# Swapping side chains on a minibinder for a Fusobacterium acyl-CoA thioester hydrolase

The starting design is a helical minibinder of 65 residues, modelled against a YbgC/YbaW family acyl-CoA thioester hydrolase from Fusobacterium. All structures and binding outcomes here are computational predictions, not assay results.

Target sequence: MFVFNYRIQKDDINYGGHVGNERALLFFQMVRMRFFEFLGVSEMDLGDGNGVIQKNAFVEYNRELFLNDTISIKIVNIEFSKLSFNIKYEIYNESNEKVINGSTLLVCFDYSNRKVKKLPDSFKEKVLKLA

Starting binder: QSPMTYFEAYNRMEELVLEFWKAEREGDKEAMRRVGAEMKEISRANPRLRAFMKKDYPDLMEALQ

Predicted structure:
């Protein structure tokens, strides 16, 4: 569906010489923010003045990553509900092996009134045109 | 037939990023020049995509100049 290619930086590496486990959520955020920007929206505004908050995440670690490794961070599927959507991610190395996979559940949110809101149809339509 | 759509241009550019990094890693200056030329052509044709590339790949975009 959508891809962001990234080369592992020194800041991604913990003192043990490999990518720290916490970085998986950051990689998901990187591709998600680029995806929103590509669609002309943001985490604060999906096109109707309402944004998102993250309710949960799931991460599975399949292979280690090291400095200067190239990864392809992919959004592979988005599952919609009335008030939320779940983004599924897969991350591949240069050998096209899956190194990380997971998901984030995002809830549509009116920051001005601090209320959960319905997913805007315009955002859903933009995403479905890419499928 | 026609120019690439914005989505097609985005995807092609991301493929070229991988090819450029591979050529750079291998020291293949001919491949870097060939890939870089295609990247510049797509970037010139797509100002919005060029802005994305400058934000996301600043060192690569500097090297293309």
């Amino acid at each position: 569906m959508f891809v962001f290619n990234y080369r592992i930086q020194k800041d991604d590496i913990n003192y043990g010489g490999h990518v720290g486990n916490e970085r998986a959520l950051l990689f998901f955020q990187m591709v998600r923010m680029r995806f929103f920007e590509f669609l002309g929206v943001s985490e604060m505004d999906l096109g109707d003045g309402n944004g998102v908050i993250q309710k949960n995440a799931f991460v599975e670690y399949n292979r280690e990553l090291f400095l200067n490794d190239t990864i392809s961070i992919k959004i592979v599927n988005i599952e919609f509900s009335k008030l939320s959507f779940n983004i599924k991610y897969e991350i591949y190395n240069e050998s096209n092996e899956k190194v990380i996979n997971g998901s984030t559940l995002l809830v549509c949110f009116d920051y001005s009134n601090r209320k959960v809101k319905k997913l805007p149809d315009s955002f859903k339509e933009k995403v479905l045109k890419l499928a | 037939q026609s120019p690439m759509t914005y989505f097609e241009a985005y995807n092609r550019m991301e493929e070229l990023v991988l090819e450029f990094w591979k050529a750079e890693r291998e020291g293949d200056k001919e491949a870097m020049r060939r890939v870089g030329a295609e990247m510049k052509e797509i970037s010139r044709a797509n100002p919005r995509l060029r802005a994305f590339m400058k934000k996301d790949y600043p060192d690569l975009m500097e090297a293309l100049q």

The binder's first helix lies along the target's N-terminal strand and reaches toward a neighbouring helix. Binder Y6, F7 and Y10 gather around target F38, while binder E14, L18 and W21 follow the strand. The third helix and the loop after it meet target F4, N5, R34, E37 and F38.

Each step alters the parent sequence, meaning the best design so far, and is compared with it.

## Step 1: E24M and R48I

After E24M and R48I, the binder is predicted to hold the target far more loosely than the parent sequence does. In the parent, E24 on the first helix forms a salt bridge with target R7, and R48 on the third hydrogen-bonds to the backbone of target F38. Neither hydrophobic replacement can do the same, and the variant cannot be placed reliably. The swaps come together, so neither can be singled out. Both are dropped.

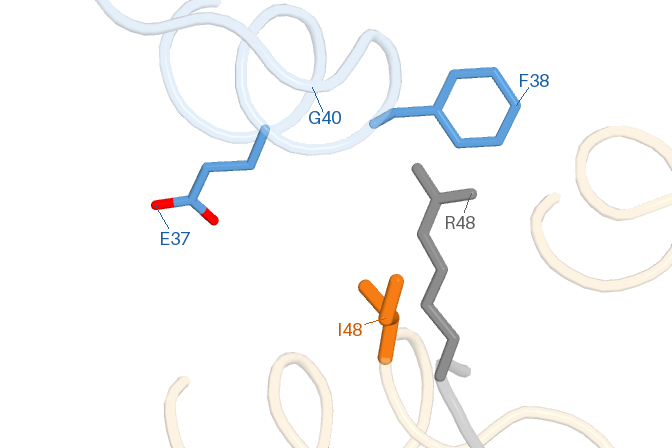
R48I is shown near target E37, F38 and G40, with the old side chain gray, the new one orange and the target's residues blue. These views use one predicted model apiece and draw its polar contacts as dashes; the description keeps to bonds found in a majority of the models.

## Step 2: Y57H

For predicted binding, Y57H is inconsequential. Binder Y57, in a loop, rests against target F4 and N5 and hydrogen-bonds to the N5 backbone. Histidine keeps only the F4 contact, which suggests that a smaller ring against F4 suffices. With nothing gained, tyrosine stays.

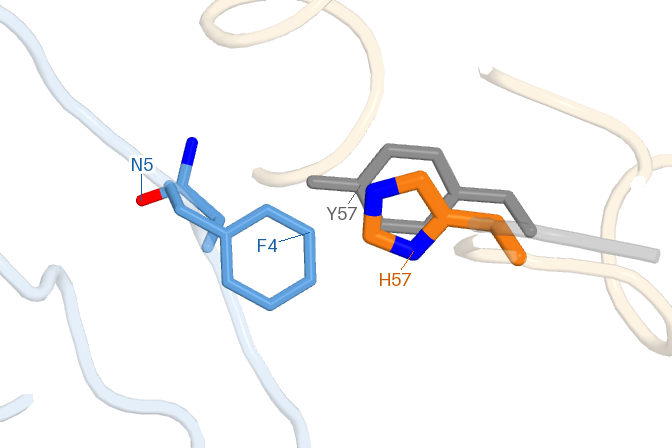
Y57H is shown with target F4 and N5.

## Step 3: Y10I

If the binder takes on Y10I, its predicted engagement with the target is severely impaired. Y10, on the first helix, touches target F2 and F38 and hydrogen-bonds to the backbone of target V3. With isoleucine, no dependable binding arrangement emerges. Tyrosine probably suits this spot because its ring meets hydrophobic neighbours while its hydroxyl can reach the strand, and isoleucine has neither feature. The swap is discarded.

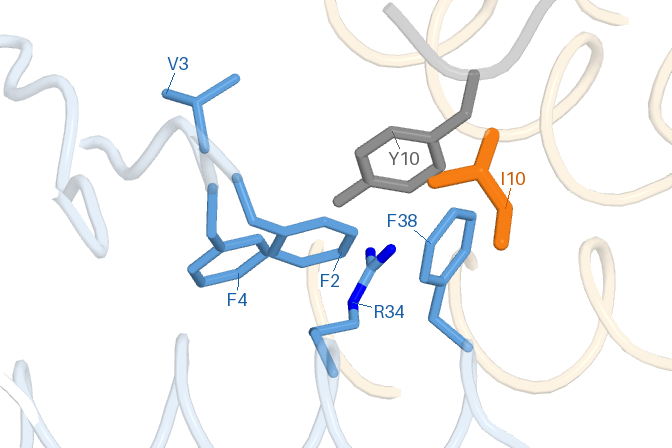
Y10I is shown among target F2, V3, F4, R34 and F38.

## Step 4: K55M

Predicted binding with K55M worsens. Binder K55, on the third helix, forms a salt bridge with target E37, whereas methionine makes no lasting contact. The side chains are similar in length, so the missing positive charge is the likely cause. Lysine stays.

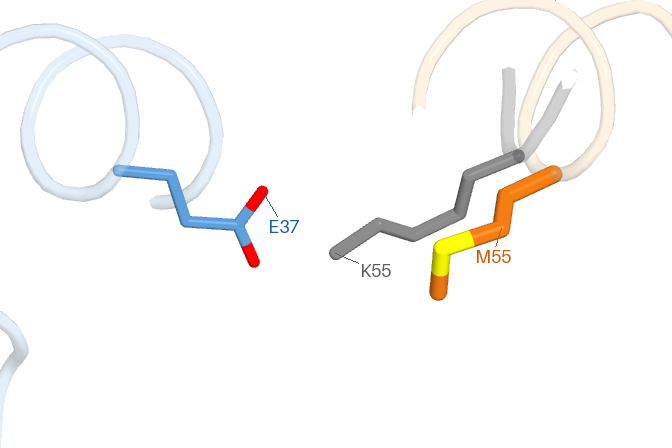
K55M is shown beside target E37.

## Step 5: R25E

Summed up briefly, the prediction for R25E is much worse. R25, on the first helix, pairs with E94 in a target loop. Glutamate removes that salt bridge and would bring two negative charges together, which may explain why the model finds no convincing placement. The parent is unchanged.

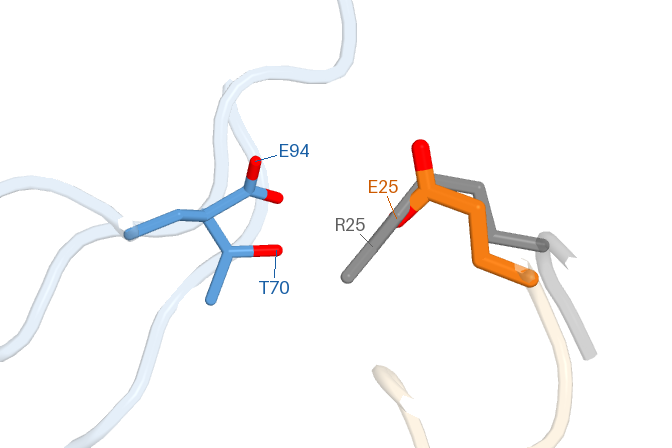
R25E is shown with target T70 and E94.

## Step 6: E24R

After E24R, the binder's modelled grip is far looser than the parent's. The salt bridge to target R7 disappears, and the new arginine finds no stable partner. Binder W21 also loses touch with target Y6 and R7, and binder E14 loses its hydrogen bond to the target N5 backbone. Giving up the attraction to R7, and perhaps adding repulsion, seems to unsettle the helix along the strand. Glutamate stays.

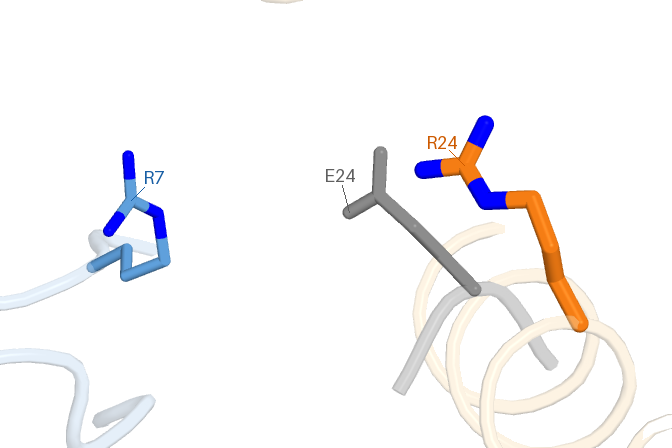
E24R is shown beside target R7.

## Step 7: R25F

For predicted binding, R25F is very harmful. Phenylalanine cannot take over the salt bridge with target E94, and the complex has no trustworthy arrangement. An uncharged ring fares badly just as glutamate does, so repulsion alone cannot explain both results. Losing arginine's pairing with E94 is the likelier common cause, and R25 is retained.

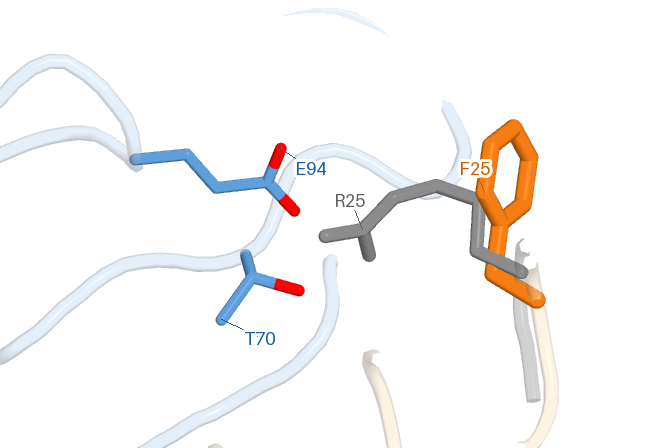
R25F is shown with target T70 and E94.

## Step 8: D56K

If the binder takes on D56K, its engagement is expected to be greatly impaired. D56, on the third helix, nestles against target F4 and R34 and forms a salt bridge with the latter. The lysine variant has no reliable placement. A long, positive side chain probably fits poorly beside that arginine, and the swap is set aside.

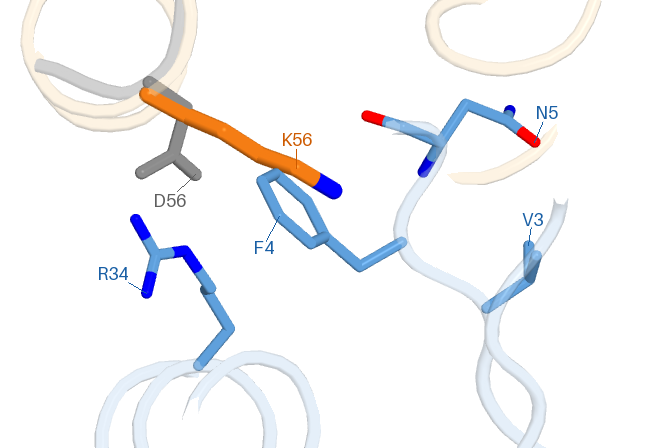
D56K is shown with the variant laid onto the earlier design's pose, near target V3, F4, N5 and R34.

## Step 9: F7L

Computed binding with F7L worsens sharply. On the first helix, leucine touches target F38 and L130 just as phenylalanine does, so the contacts do not explain the drop. Keeping the same neighbours is no guarantee of the same outcome. F7 stays.

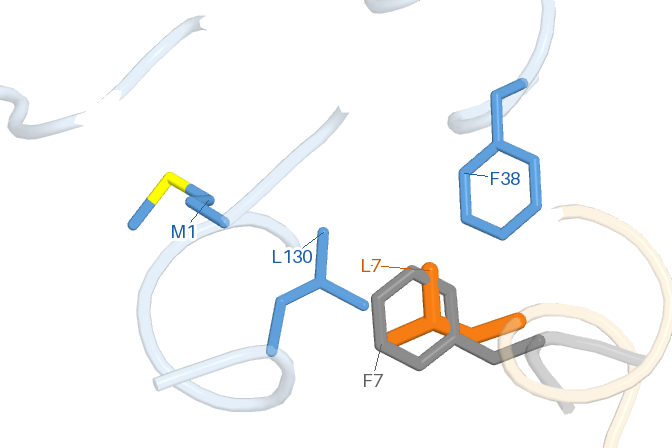
F7L is shown with target M1, F38 and L130.

## Step 10: F52P

The short verdict on F52P is much worse predicted binding. Binder F52 lies against target E37 and F38, while proline makes no sustained contact. The hydrogen bonds from binder R48 to the target F38 backbone and from binder E14 to the target N5 backbone also vanish. Proline lacks the backbone NH that a helix relies on, so it may distort the third helix as well as removing a broad contact surface. It is rejected.

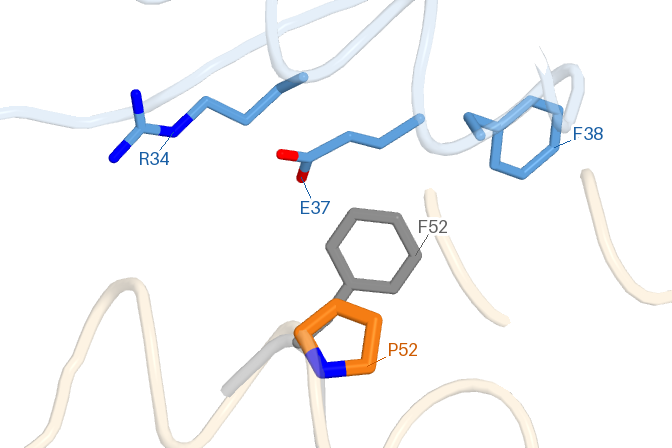
F52P is shown with target R34, E37 and F38.

## Step 11: Y6L

After Y6L, the binder is predicted to hold on about as tightly as the parent. Both side chains at this first-helix position lean on target F38, suggesting that hydrophobic bulk is enough here without a ring or hydroxyl. The parent keeps its tyrosine.

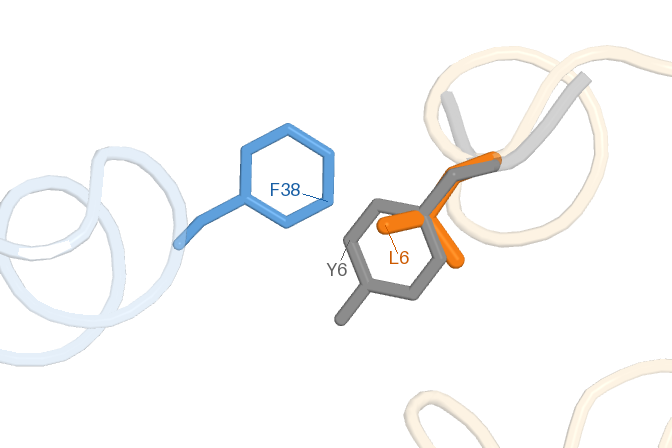
Binder Y6L is shown against target F38.

## Step 12: P3L

For predicted binding, P3L is beneficial. Proline, at the start of the first helix, makes no persistent contact, but leucine reaches target F38 and L130. Its longer, nonpolar side chain plausibly extends the coverage of the hydrophobic patch that binder F7 already touches. This variant becomes the parent sequence.

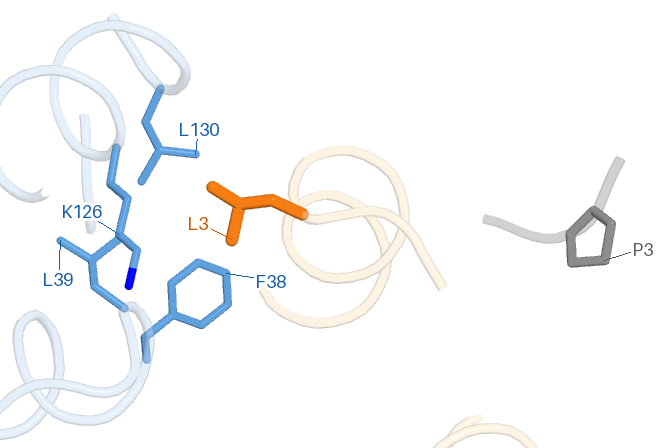
P3L is shown with the old binder laid onto the new pose, near target F38, L39, K126 and L130.

## Step 13: D56N

If the binder takes on D56N, its predicted engagement is enhanced. Asparagine stays against target F4 and R34 and trades the salt bridge for hydrogen bonds to R34 and E37. Nearby, binder K55 settles against target E37, while binder F52 loses contact with target F38.

Together with D56K, this suggests that the site favors a short polar group and does not require a negative charge. A neutral amide can both accept and donate hydrogen bonds, suiting a spot between oppositely charged residues. N56 is carried forward.

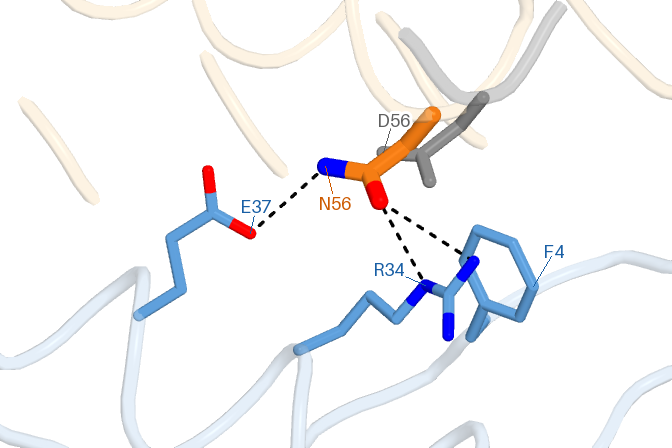
D56N is shown with target F4, R34 and E37.

## Step 14: E14Q and A63K

Predicted binding with E14Q and A63K improves. On the first helix, Q14 keeps glutamate's contact with target V3 and its hydrogen bonds with target N5. It also restores a bond to the N5 backbone that the current parent lacks. On the fourth helix, A63 has no regular partner, while K63 sits near target R7, a like-charge pairing that would ordinarily be unfavorable.

Elsewhere, binder F52 gains contact with target F4, while binder L3, Y10 and K55 lose their close packing with target L130, F38 and E37, respectively. The amide's hydrogen bonding is a plausible benefit, but neither swap is tested alone, so the credit belongs to the pair. Both enter the parent sequence.

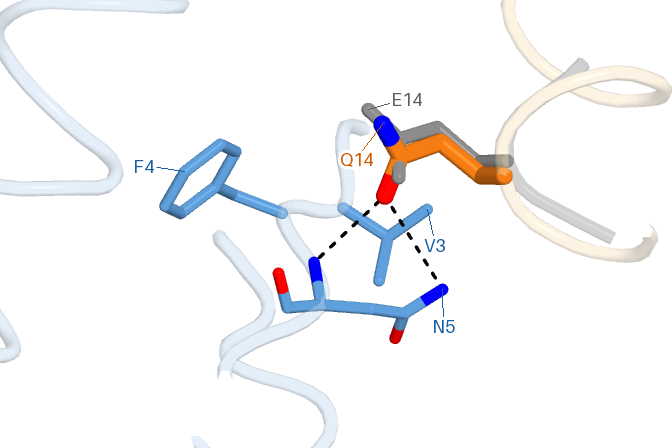
E14Q is shown with target V3, F4 and N5.

## Step 15: Y57H

In a word, the prediction for Y57H on this newer parent is neutral. Histidine again keeps target F4 and gives up the contacts with target N5. Meanwhile, binder L3 picks up target K129 and L130, and binder Y10 regains target F38. These shifts bring no net advantage, so Y57 remains.

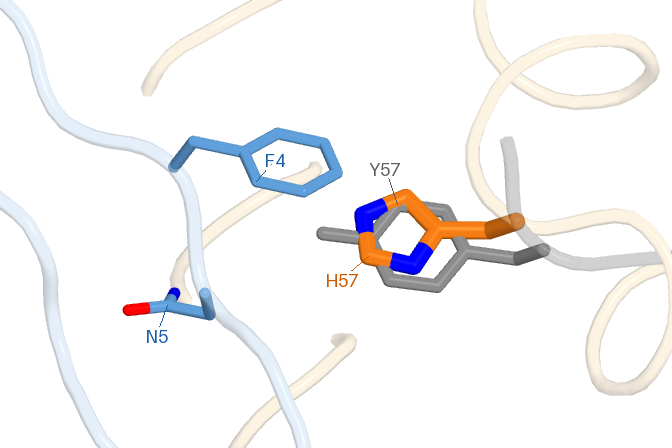
Y57H is shown on the newer parent with target F4 and N5.

## Step 16: F7K and R12A

After F7K and R12A, the modelled hold is about as tight as the parent's. Lysine touches target F38 and L130 as phenylalanine does, presumably through its hydrocarbon stem. Position 12, also on the first helix, has no steady partner as arginine or alanine. Binder Y10 regains target F38 while binder L3 loses it.

The contacts do not reveal why lysine is tolerated when leucine was not, and both the different parent and the accompanying swap cloud the comparison. Neither swap is kept.

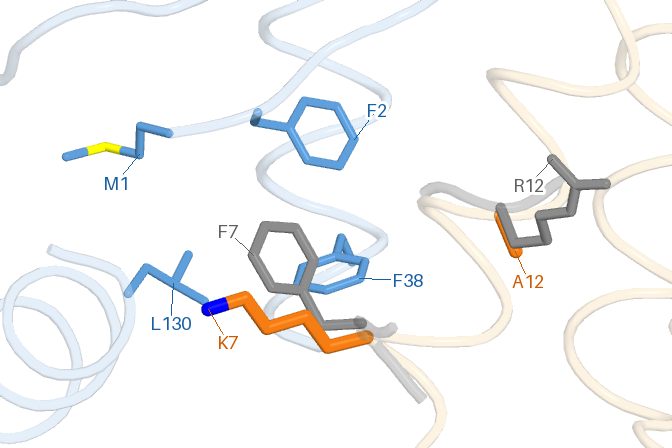
F7K and R12A are shown with target M1, F2, F38 and L130.

## The resulting design

The best design is the one from step 14, carrying P3L, E14Q, D56N and A63K. It is predicted to bind far better than the start, with a confidently modelled interface.

Final binder: QSLMTYFEAYNRMQELVLEFWKAEREGDKEAMRRVGAEMKEISRANPRLRAFMKKNYPDLMEKLQ

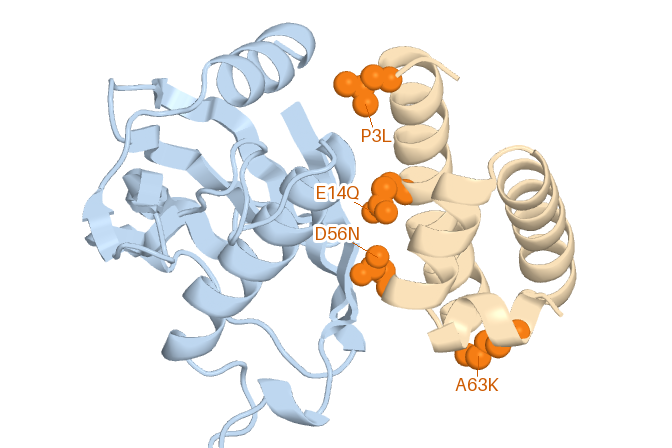
The whole final complex is shown with the target pale blue, the binder pale orange and the side chains that differ from the start as orange spheres.

## What this target wants from a binder

The predictions favor hydrophobic coverage around target F38 and L130. Binder position 3 benefits from leucine, and position 6 accepts leucine or tyrosine. Phenylalanine is the supported choice at position 7, although lysine is tolerated alongside R12A.

Along the target's N-terminal strand, the models favor side chains that combine packing with hydrogen bonding: binder Y10 at target F2 and V3, and binder Q14 at V3 and N5, though Q14 is supported only together with K63. Binder L18 and W21 also line the strand but are never varied. Position 57 accepts tyrosine or histidine against target F4.

Complementary charges are favored at binder E24, R25 and K55, facing target R7, E94 and E37. The third helix does best with aromatic F52 and short, neutral N56, and it retains R48 for backbone hydrogen bonding. The predictions argue against breaking those salt bridges, and against leucine at binder position 7, isoleucine at 10, proline at 52 and lysine at 56.